Designing a minibinder against the VWFA domain of DDB_G0292028

The target is the VWFA domain of von Willebrand factor A domain-containing protein DDB_G0292028 from Dictyostelium discoideum.

Target sequence: EFIFVLDCSGSMSGKPIEKSKMALEICMRSLNENSKFNIVCFGSNFNKLFETSKHYNDETLQKASEYINRIDANLGGTELLEPIVDILSKESDPEFPRQVFILTDGEISNRDKLIDYVGKEANTTRIFTYGIGSYVDKELIVGVSKACKGYYEMIVDNSDMEEKVMKLISIAMQPTLSNI

Starting binder sequence: SWDAELRDLGERGQYDEARRVYDAASQVIANLARWYRGKGDRRSLRFLRRFQSKMDEDLALARRLRN

Modelled complex:
């Protein structure tokens, strides 16, 4: 189960949201056919592509591409905790281990509270972070990924974005020693 | 970068781990290549081919350093 959480706050306006949409499309096209996935956009509130994660197929992929195309930095503030609680409070399916990918510039309210919360869920979920742009809050990017047995990458320009995006997806596809 | 992890594992004699990294990377490359072929995006396909070649070289080195 792959859940992509995109920062659509005002600070992402311009190149950050453009880079995030490019990265998200690459993420979607990197997944295997039997994956489950969803997309969550947040700002002051959040919205989801699907109410619950759907199997990856031509129909759901088309809906995802249309959703990504509509994404803009127009959701206001930076309330990441609520969407993360919505995701992590749901039952985890052992057959589809939950992998969460957060795309953000790191300007998030309640950073320390978020990091503490996600660390408690590290047994059921891995969290990966993509820090978007030149002015990234590394404490959030590194802190969240480390707290949840994940990895991070910083996407500053387009020169190596594809490689960095593919790297984290490939890591998420590998079983960990702690899982099997 | 990405192939650097594979190369490091090979140099430390951890071939089984290097193979897992290689297999996962190759799967992602194959998935993306399928999409880029459908679009006719020749530039991205050339990037993926170069990337796959680097991964192939690093795995071959890991195999040679295996105990």
């Amino acid at each position: 189960e792959f859940i992509f959480v995109l920062d659509c706050s005002g600070s992402m306006s311009g190149k950050p949201i453009e880079k995030s949409k490019m990265a998200l499309e690459i993420c979607m096209r990197s997944l295997n056919e039997n994956s489950k996935f969803n997309i969550v956009c947040f700002g002051s509130n959040f919205n989801k592509l699907f109410e619950t994660s759907k199997h990856y197929n031509d129909e759901t992929l088309q809906k995802a591409s249309e959703y990504i195309n509509r994404i803009d930095a127009n959701l206001g503030g930076t309330e990441l905790l609520e969407p993360i609680v919505d995701i992590l409070s749901k039952e985890s399916d052992p057959e589809f281990p939950r992998q969460v990918f957060i795309l953000t510039d790191g300007e998030i309210s309640n950073r320390d509270k978020l990091i503490d919360y996600v660390g408690k869920e590290a047994n059921t979920t891995r969290i990966f972070t993509y820090g978007i742009g030149s002015y990234v809050d590394k404490e959030l990017i590194v802190g969240v990924s480390k707290a949840c047995k994940g990895y991070y990458e910083m996407i500053v320009d387009n020169s190596d974005m594809e490689e960095k995006v593919m790297k984290l997806i490939s890591i998420a596809m590998q079983p960990t020693l702690s899982n099997i | 970068s990405w192939d650097a992890e594979l190369r490091d594992l090979g140099e430390r004699g951890q071939y089984d781990e290097a193979r897992r990294v290689y297999d996962a990377a190759s799967q992602v490359i194959a998935n993306l290549a399928r999409w880029y072929r459908g679009k006719g995006d020749r530039r991205s396909l050339r990037f993926l081919r170069r990337f796959q070649s680097k991964m192939d070289e690093d795995l071959a080195l890991a195999r040679r350093l295996r105990n």

All structures and binding outcomes here are a model's predictions, and none has been measured in an experiment.

1. Problem: Trp35, in the binder's second helix, lies against target Glu25 and Arg29. How does W35I compare with the starting design, which serves as the reference? Solution: It ranks far worse and is dropped. The model cannot place the variant reliably on the target. The broad tryptophan ring probably covers these long target side chains in a way that short, branched isoleucine cannot.

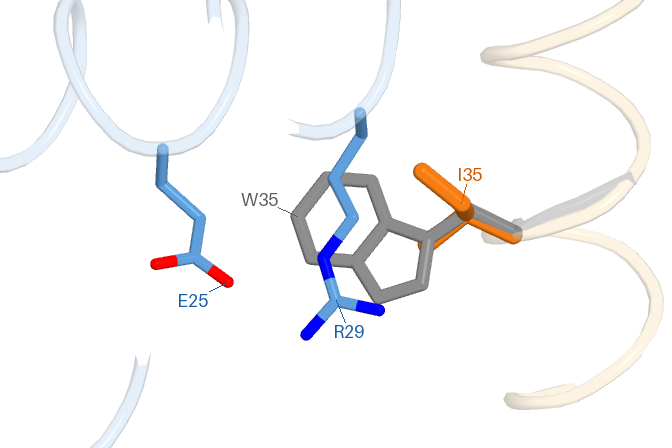
W35I is laid onto the earlier design's pose, with the old side chain gray, the new one orange, and target Glu25 and Arg29 blue. Dashes in these pictures mark polar contacts in a single prediction; a bond that most other predictions lack is treated as absent in the text.

2. Problem: In binder helix 2, Glu17 has no lasting target contact, while Asn31 hydrogen-bonds to target Asn32 and the backbone of Ser30 and Leu31. Binder Phe51, in helix 3, rests on target Glu163 and Met166. What does E17R+N31Q+F51M do? Solution: The variant scores far below the reference, which stays. No dependable binding position emerges. Longer glutamine may misalign the hydrogen bonds, and methionine lacks a flat packing face, but the effects cannot be separated.

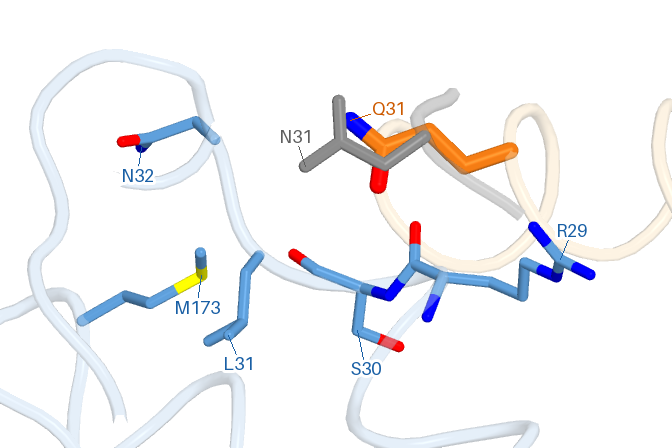
N31Q is shown with target Arg29, Ser30, Leu31, Asn32 and Met173.

3. Problem: Val21 in binder helix 2 only grazes target Gln174. How does V21T fare? Solution: It ranks about level with the reference and is not kept. Threonine grazes Gln174 too, while binder Glu5 gains a salt bridge to target Lys167 and binder Phe47 meets target Glu163. The added hydroxyl seems to find no useful partner at this edge of the interface.

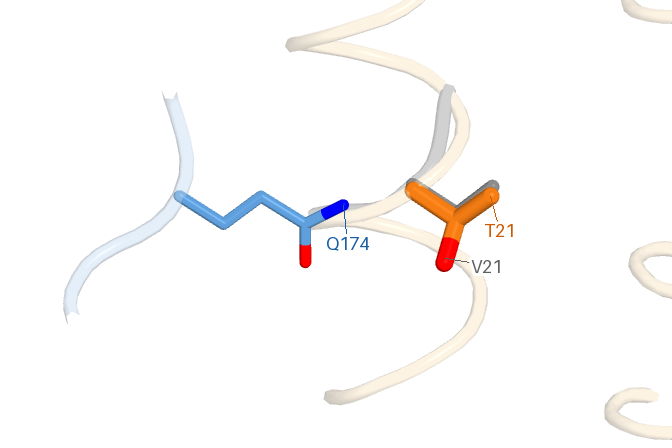
V21T is shown beside target Gln174.

4. Problem: Ala25 in binder helix 2 makes faint contact with target Ser170. What follows from A25T? Solution: This design ranks far better and becomes the reference. Thr25 hydrogen-bonds to Ser170. Binder Trp2 trades target Met166 for Ile171, binder Glu5 forms a salt bridge with target Lys167, and binder Val28 loses target Ile169. The likely benefit is a hydroxyl within reach of the serine, where alanine offers only a methyl group.

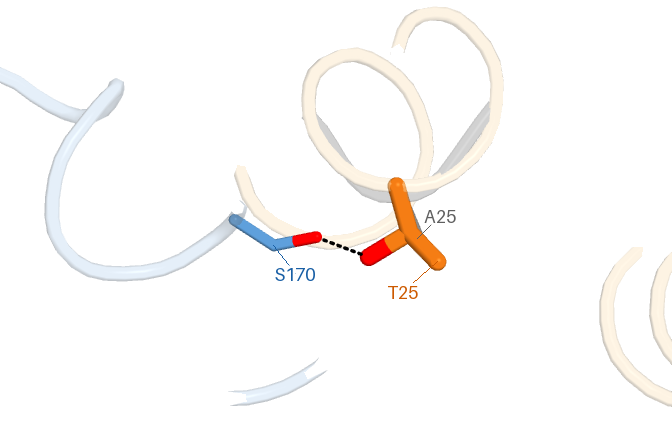
A25T is shown beside target Ser170.

5. Problem: Trp2 in binder helix 1 makes a backbone hydrogen bond to target Glu163 and lies against it, Lys167, Ser170 and Ile171. Binder Trp35 covers target Glu25 and Arg29, and Leu48 in binder helix 3 meets target Met166. How does W2Q+W35Y+L48N compare? Solution: It scores far below the reference and is discarded. Gln2 keeps only Lys167, Tyr35 keeps only Arg29, and Asn48 just brushes target Glu162. The binder also loses its Thr25 hydrogen bond and Glu5 salt bridge. Together, these more polar side chains probably remove too much hydrophobic surface.

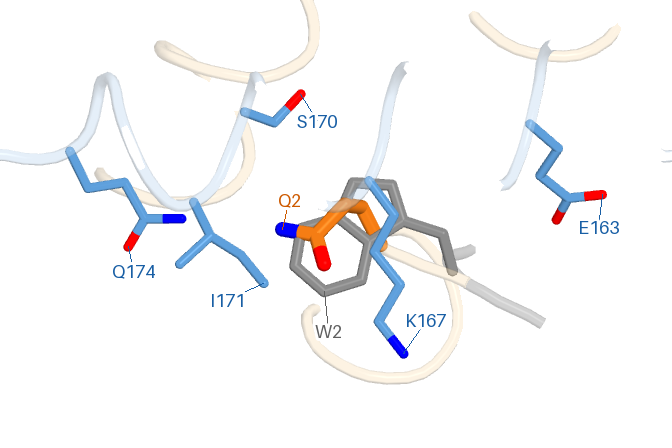
W2Q is shown with target Glu163, Lys167, Ser170, Ile171 and Gln174.

6. Problem: Glu5 in binder helix 1 pairs with target Lys167, Gln27 in helix 2 touches target Asn32, and Phe47 in helix 3 sits against target Glu162, Glu163 and Met166. What happens with E5R+Q27K+F47Y? Solution: The reference holds, as the variant ranks far worse. Lys27 still touches Asn32, but Arg5 only skims target Ile171 and Gln174, and Tyr47 hardly reaches the old ring's partners. Reversing the charge removes the salt bridge, and the tyrosine hydroxyl may displace the ring, though neither cause is isolated.

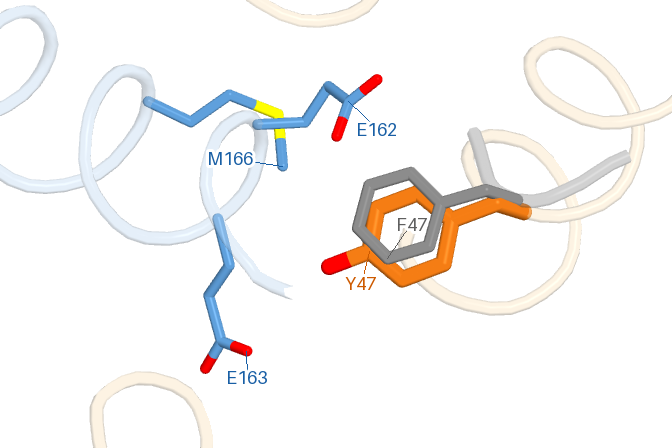
F47Y is shown with target Glu162, Glu163 and Met166.

7. Problem: In binder helix 2, Ala24 sits against target Ser170, and Val28 against target Met166 and Met173. Binder Phe51 contacts target Glu163 and Met166. Where does A24T+V28L+F51Y rank? Solution: It ranks far worse and is set aside, with no trustworthy arrangement of the complex. Every mutation adds bulk, so crowding against the target helix is plausible, but no single one can be blamed.

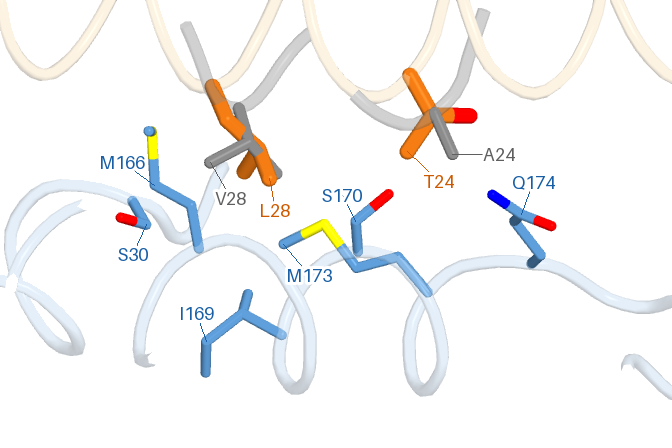
V28L and A24T are shown with target Ser30, Met166, Ile169, Ser170, Met173 and Gln174.

8. Problem: Binder Trp2 spans target Glu163, Lys167, Ser170 and Ile171. What is the effect of W2F? Solution: The variant scores below the reference, which is retained. Phe2 preserves the backbone hydrogen bond to Glu163 and the packing with Glu163 and Lys167, but loses Ser170 and Ile171. The smaller ring's shorter reach probably explains the decline.

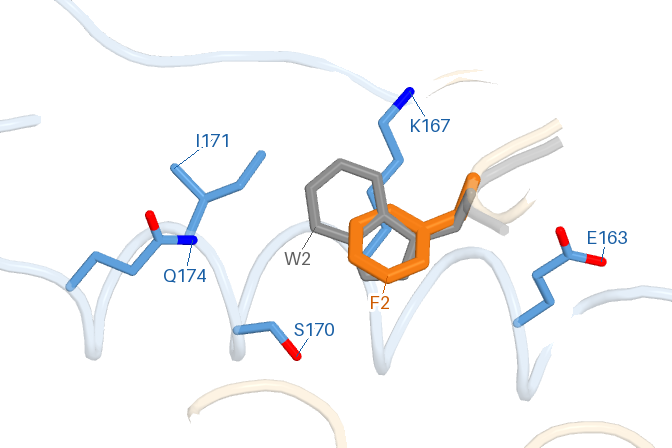
W2F is shown with target Glu163, Lys167, Ser170, Ile171 and Gln174.

9. Problem: Binder Gln27 leans on Asn32 in a target loop. How does Q27H do? Solution: It ranks worse, so glutamine stays. His27 makes only marginal contact with Asn32. Although histidine is also polar, its rigid ring may follow the loop less well than a flexible side chain ending in an amide.

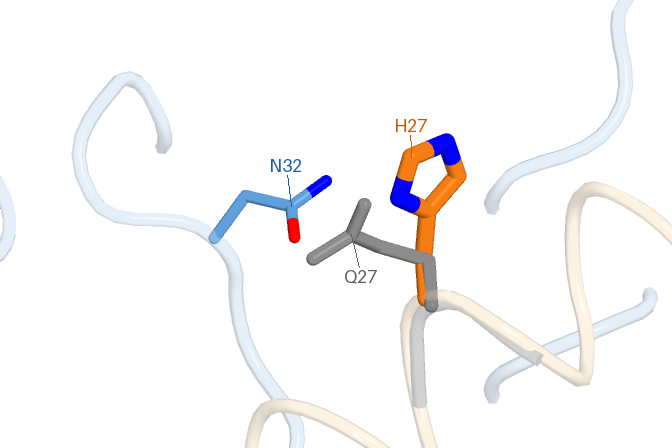
Q27H is shown beside target Asn32.

10. Problem: Binder Val21 still grazes target Gln174, now with Thr25 a helical turn away. What does V21T do in this setting? Solution: Here it scores below the reference and is not adopted. Thr21 remains at the fringe of Gln174, and binder Trp2 loses contact with target Ser170. The hydroxyl again appears to gain nothing, though the contacts do not clearly explain why the mutation now carries a cost.

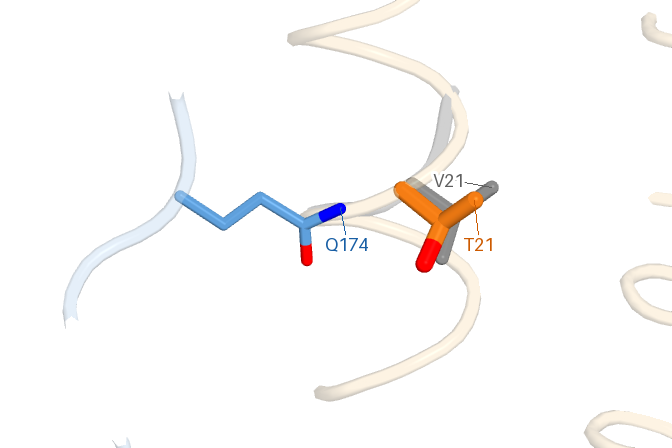
V21T is shown with target Gln174.

11. Problem: Binder Gln27 lies against the amide-bearing target Asn32. How does Q27M compare? Solution: Methionine ranks worse, leaving the reference unchanged. It only brushes target Asn32 and Met173, and binder Asn31 loses its hydrogen bond to Asn32. Taken with Q27H, this suggests that the site suits glutamine's combination of flexibility and polarity.

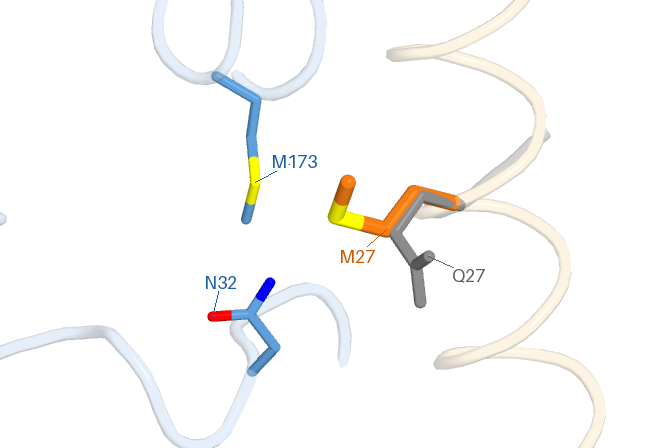
Q27M is shown with target Asn32 and Met173.

12. Problem: Ser1, at the binder's tip, skims target Glu163, and binder Asn31 hydrogen-bonds to target Ser30, Leu31 and Asn32. Leu32 in binder helix 2 nestles among target Ile26, Arg29, Ser30 and Met166. What comes of S1K+N31Y+L32V? Solution: The combination scores far below the reference and is dropped. Its placement on the target is uncertain. Tyrosine may be too large for the asparagine's site and valine too short for the leucine's, but their shares in the loss are unknown.

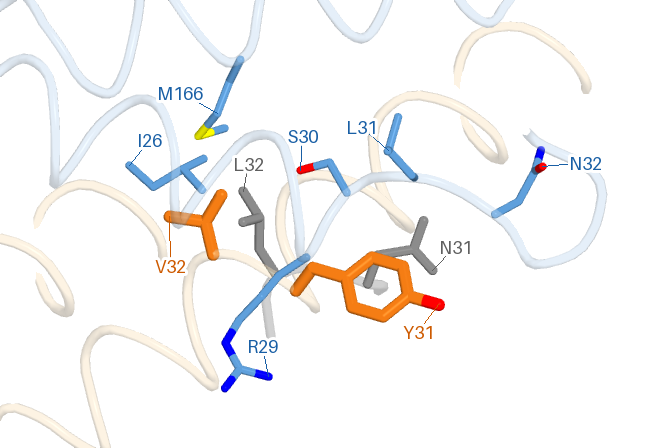
N31Y and L32V are shown with target Ile26, Arg29, Ser30, Leu31, Asn32 and Met166.

13. Problem: Binder Trp2 contacts target Glu163, Lys167, Ser170 and Ile171, whereas Ala18 in binder helix 2 and Asp58 in helix 3 have no consistent target partner. How does W2F+A18L+D58Y fare? Solution: It scores above the reference and replaces it. Phe2 again holds only Glu163 and Lys167, and Leu18 and Tyr58 make no sustained target contact. Binder Asp3 gains a backbone hydrogen bond to Glu163, while binder Glu5 comes near the similarly charged target Glu153. Since W2F alone ranks worse, the gain presumably depends on one or both of the other mutations, perhaps through the binder's own fold. Their contacts do not explain it.

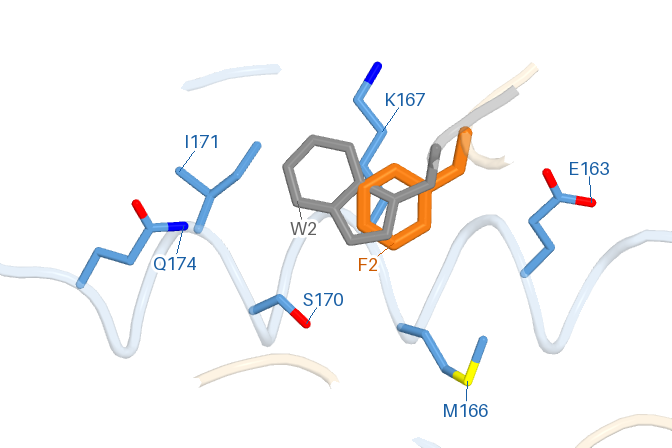
W2F is shown with target Glu163, Met166, Lys167, Ser170, Ile171 and Gln174.

14. Problem: Along binder helix 2, Arg20 brushes target Gln174, Asn31 hydrogen-bonds to target Ser30, Leu31 and Asn32, and Tyr36 touches and hydrogen-bonds to target Glu162. What does R20L+N31V+Y36E do? Solution: It ranks far worse, and the reference stands. The model finds no convincing bound position. Valine's side chain cannot hydrogen-bond, and Glu36 would bring a negative charge near Glu162, so either may contribute.

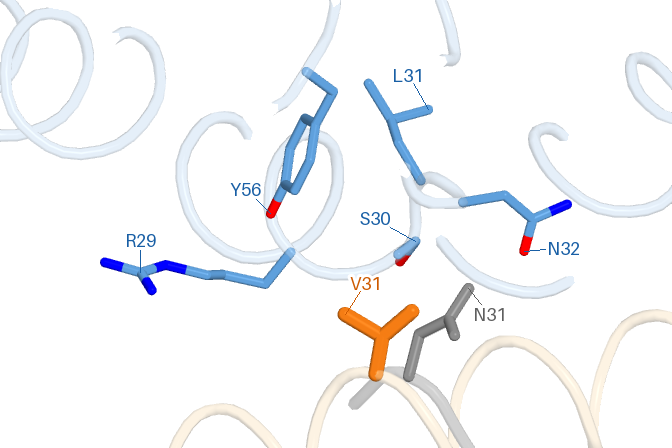
N31V is laid onto the earlier design's pose, with target Arg29, Ser30, Leu31, Asn32 and Tyr56.

15. Problem: Binder Phe47 rests against target Glu162, Glu163 and Met166. Where does F47W rank? Solution: It ranks about the same as the reference and is not carried forward. Trp47 touches the same residues, while binder Ser44 loses a hydrogen bond to Glu162. The site appears to accept a larger, mostly nonpolar ring without benefiting from it.

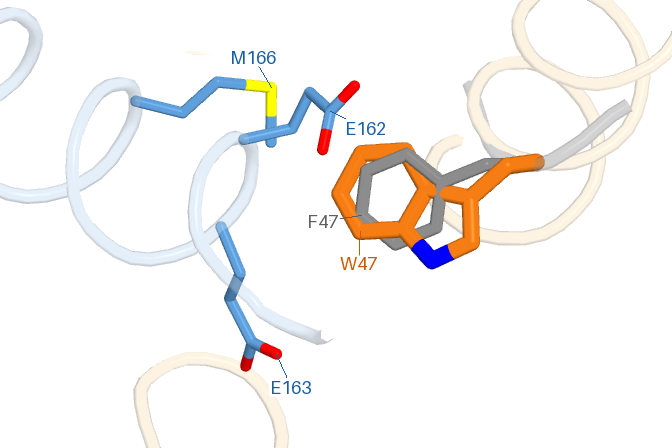
F47W is shown with target Glu162, Glu163 and Met166.

The best design overall comes from trial 13. It carries W2F+A18L+A25T+D58Y, ranks far better than the start and has a confidently predicted interface.

Final binder sequence: SFDAELRDLGERGQYDELRRVYDATSQVIANLARWYRGKGDRRSLRFLRRFQSKMDEYLALARRLRN

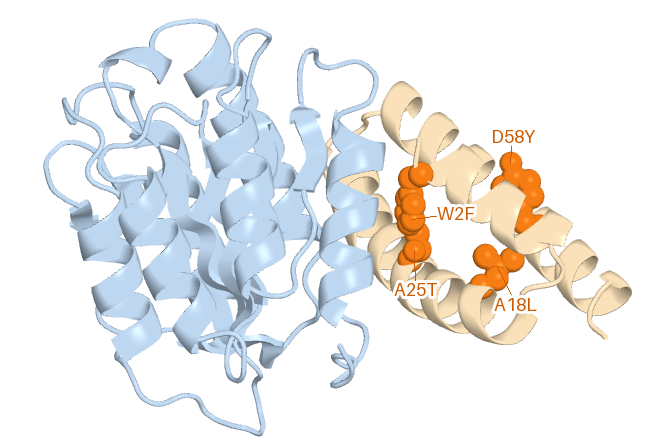
The final complex is shown with the target pale blue, the binder pale orange and the side chains that differ from the start as orange spheres.

The predictions favor a binder whose second helix combines close packing with well-placed polar groups. The clearest gain is threonine at position 25, hydrogen-bonded to target Ser170. Binder Gln27 and Asn31 supply amides for the region around target Asn32, and binder Trp35 lays a broad ring over target Glu25, Ile26 and Arg29.

Target Met166 is surrounded by the binder's hydrophobic Val28, Leu32, Phe47 and Phe51, and target Glu162 hydrogen-bonds with binder Tyr36 and Ser44. Binder helix 1 contributes an aromatic ring at position 2 and an acid at position 5, both meeting target Lys167. Support for many of these choices, including Asn31, comes only from modelled contacts or combined mutations.

For predicted binding, avoid isoleucine at binder position 35, histidine or methionine at 27, threonine at 21 alongside Thr25, and W2F on its own. The combined trials also caution against replacing Asn31, enlarging Ala24 or Val28, shortening Leu32, adding polar groups near target Met166, and placing like charges opposite target Glu162 or Lys167.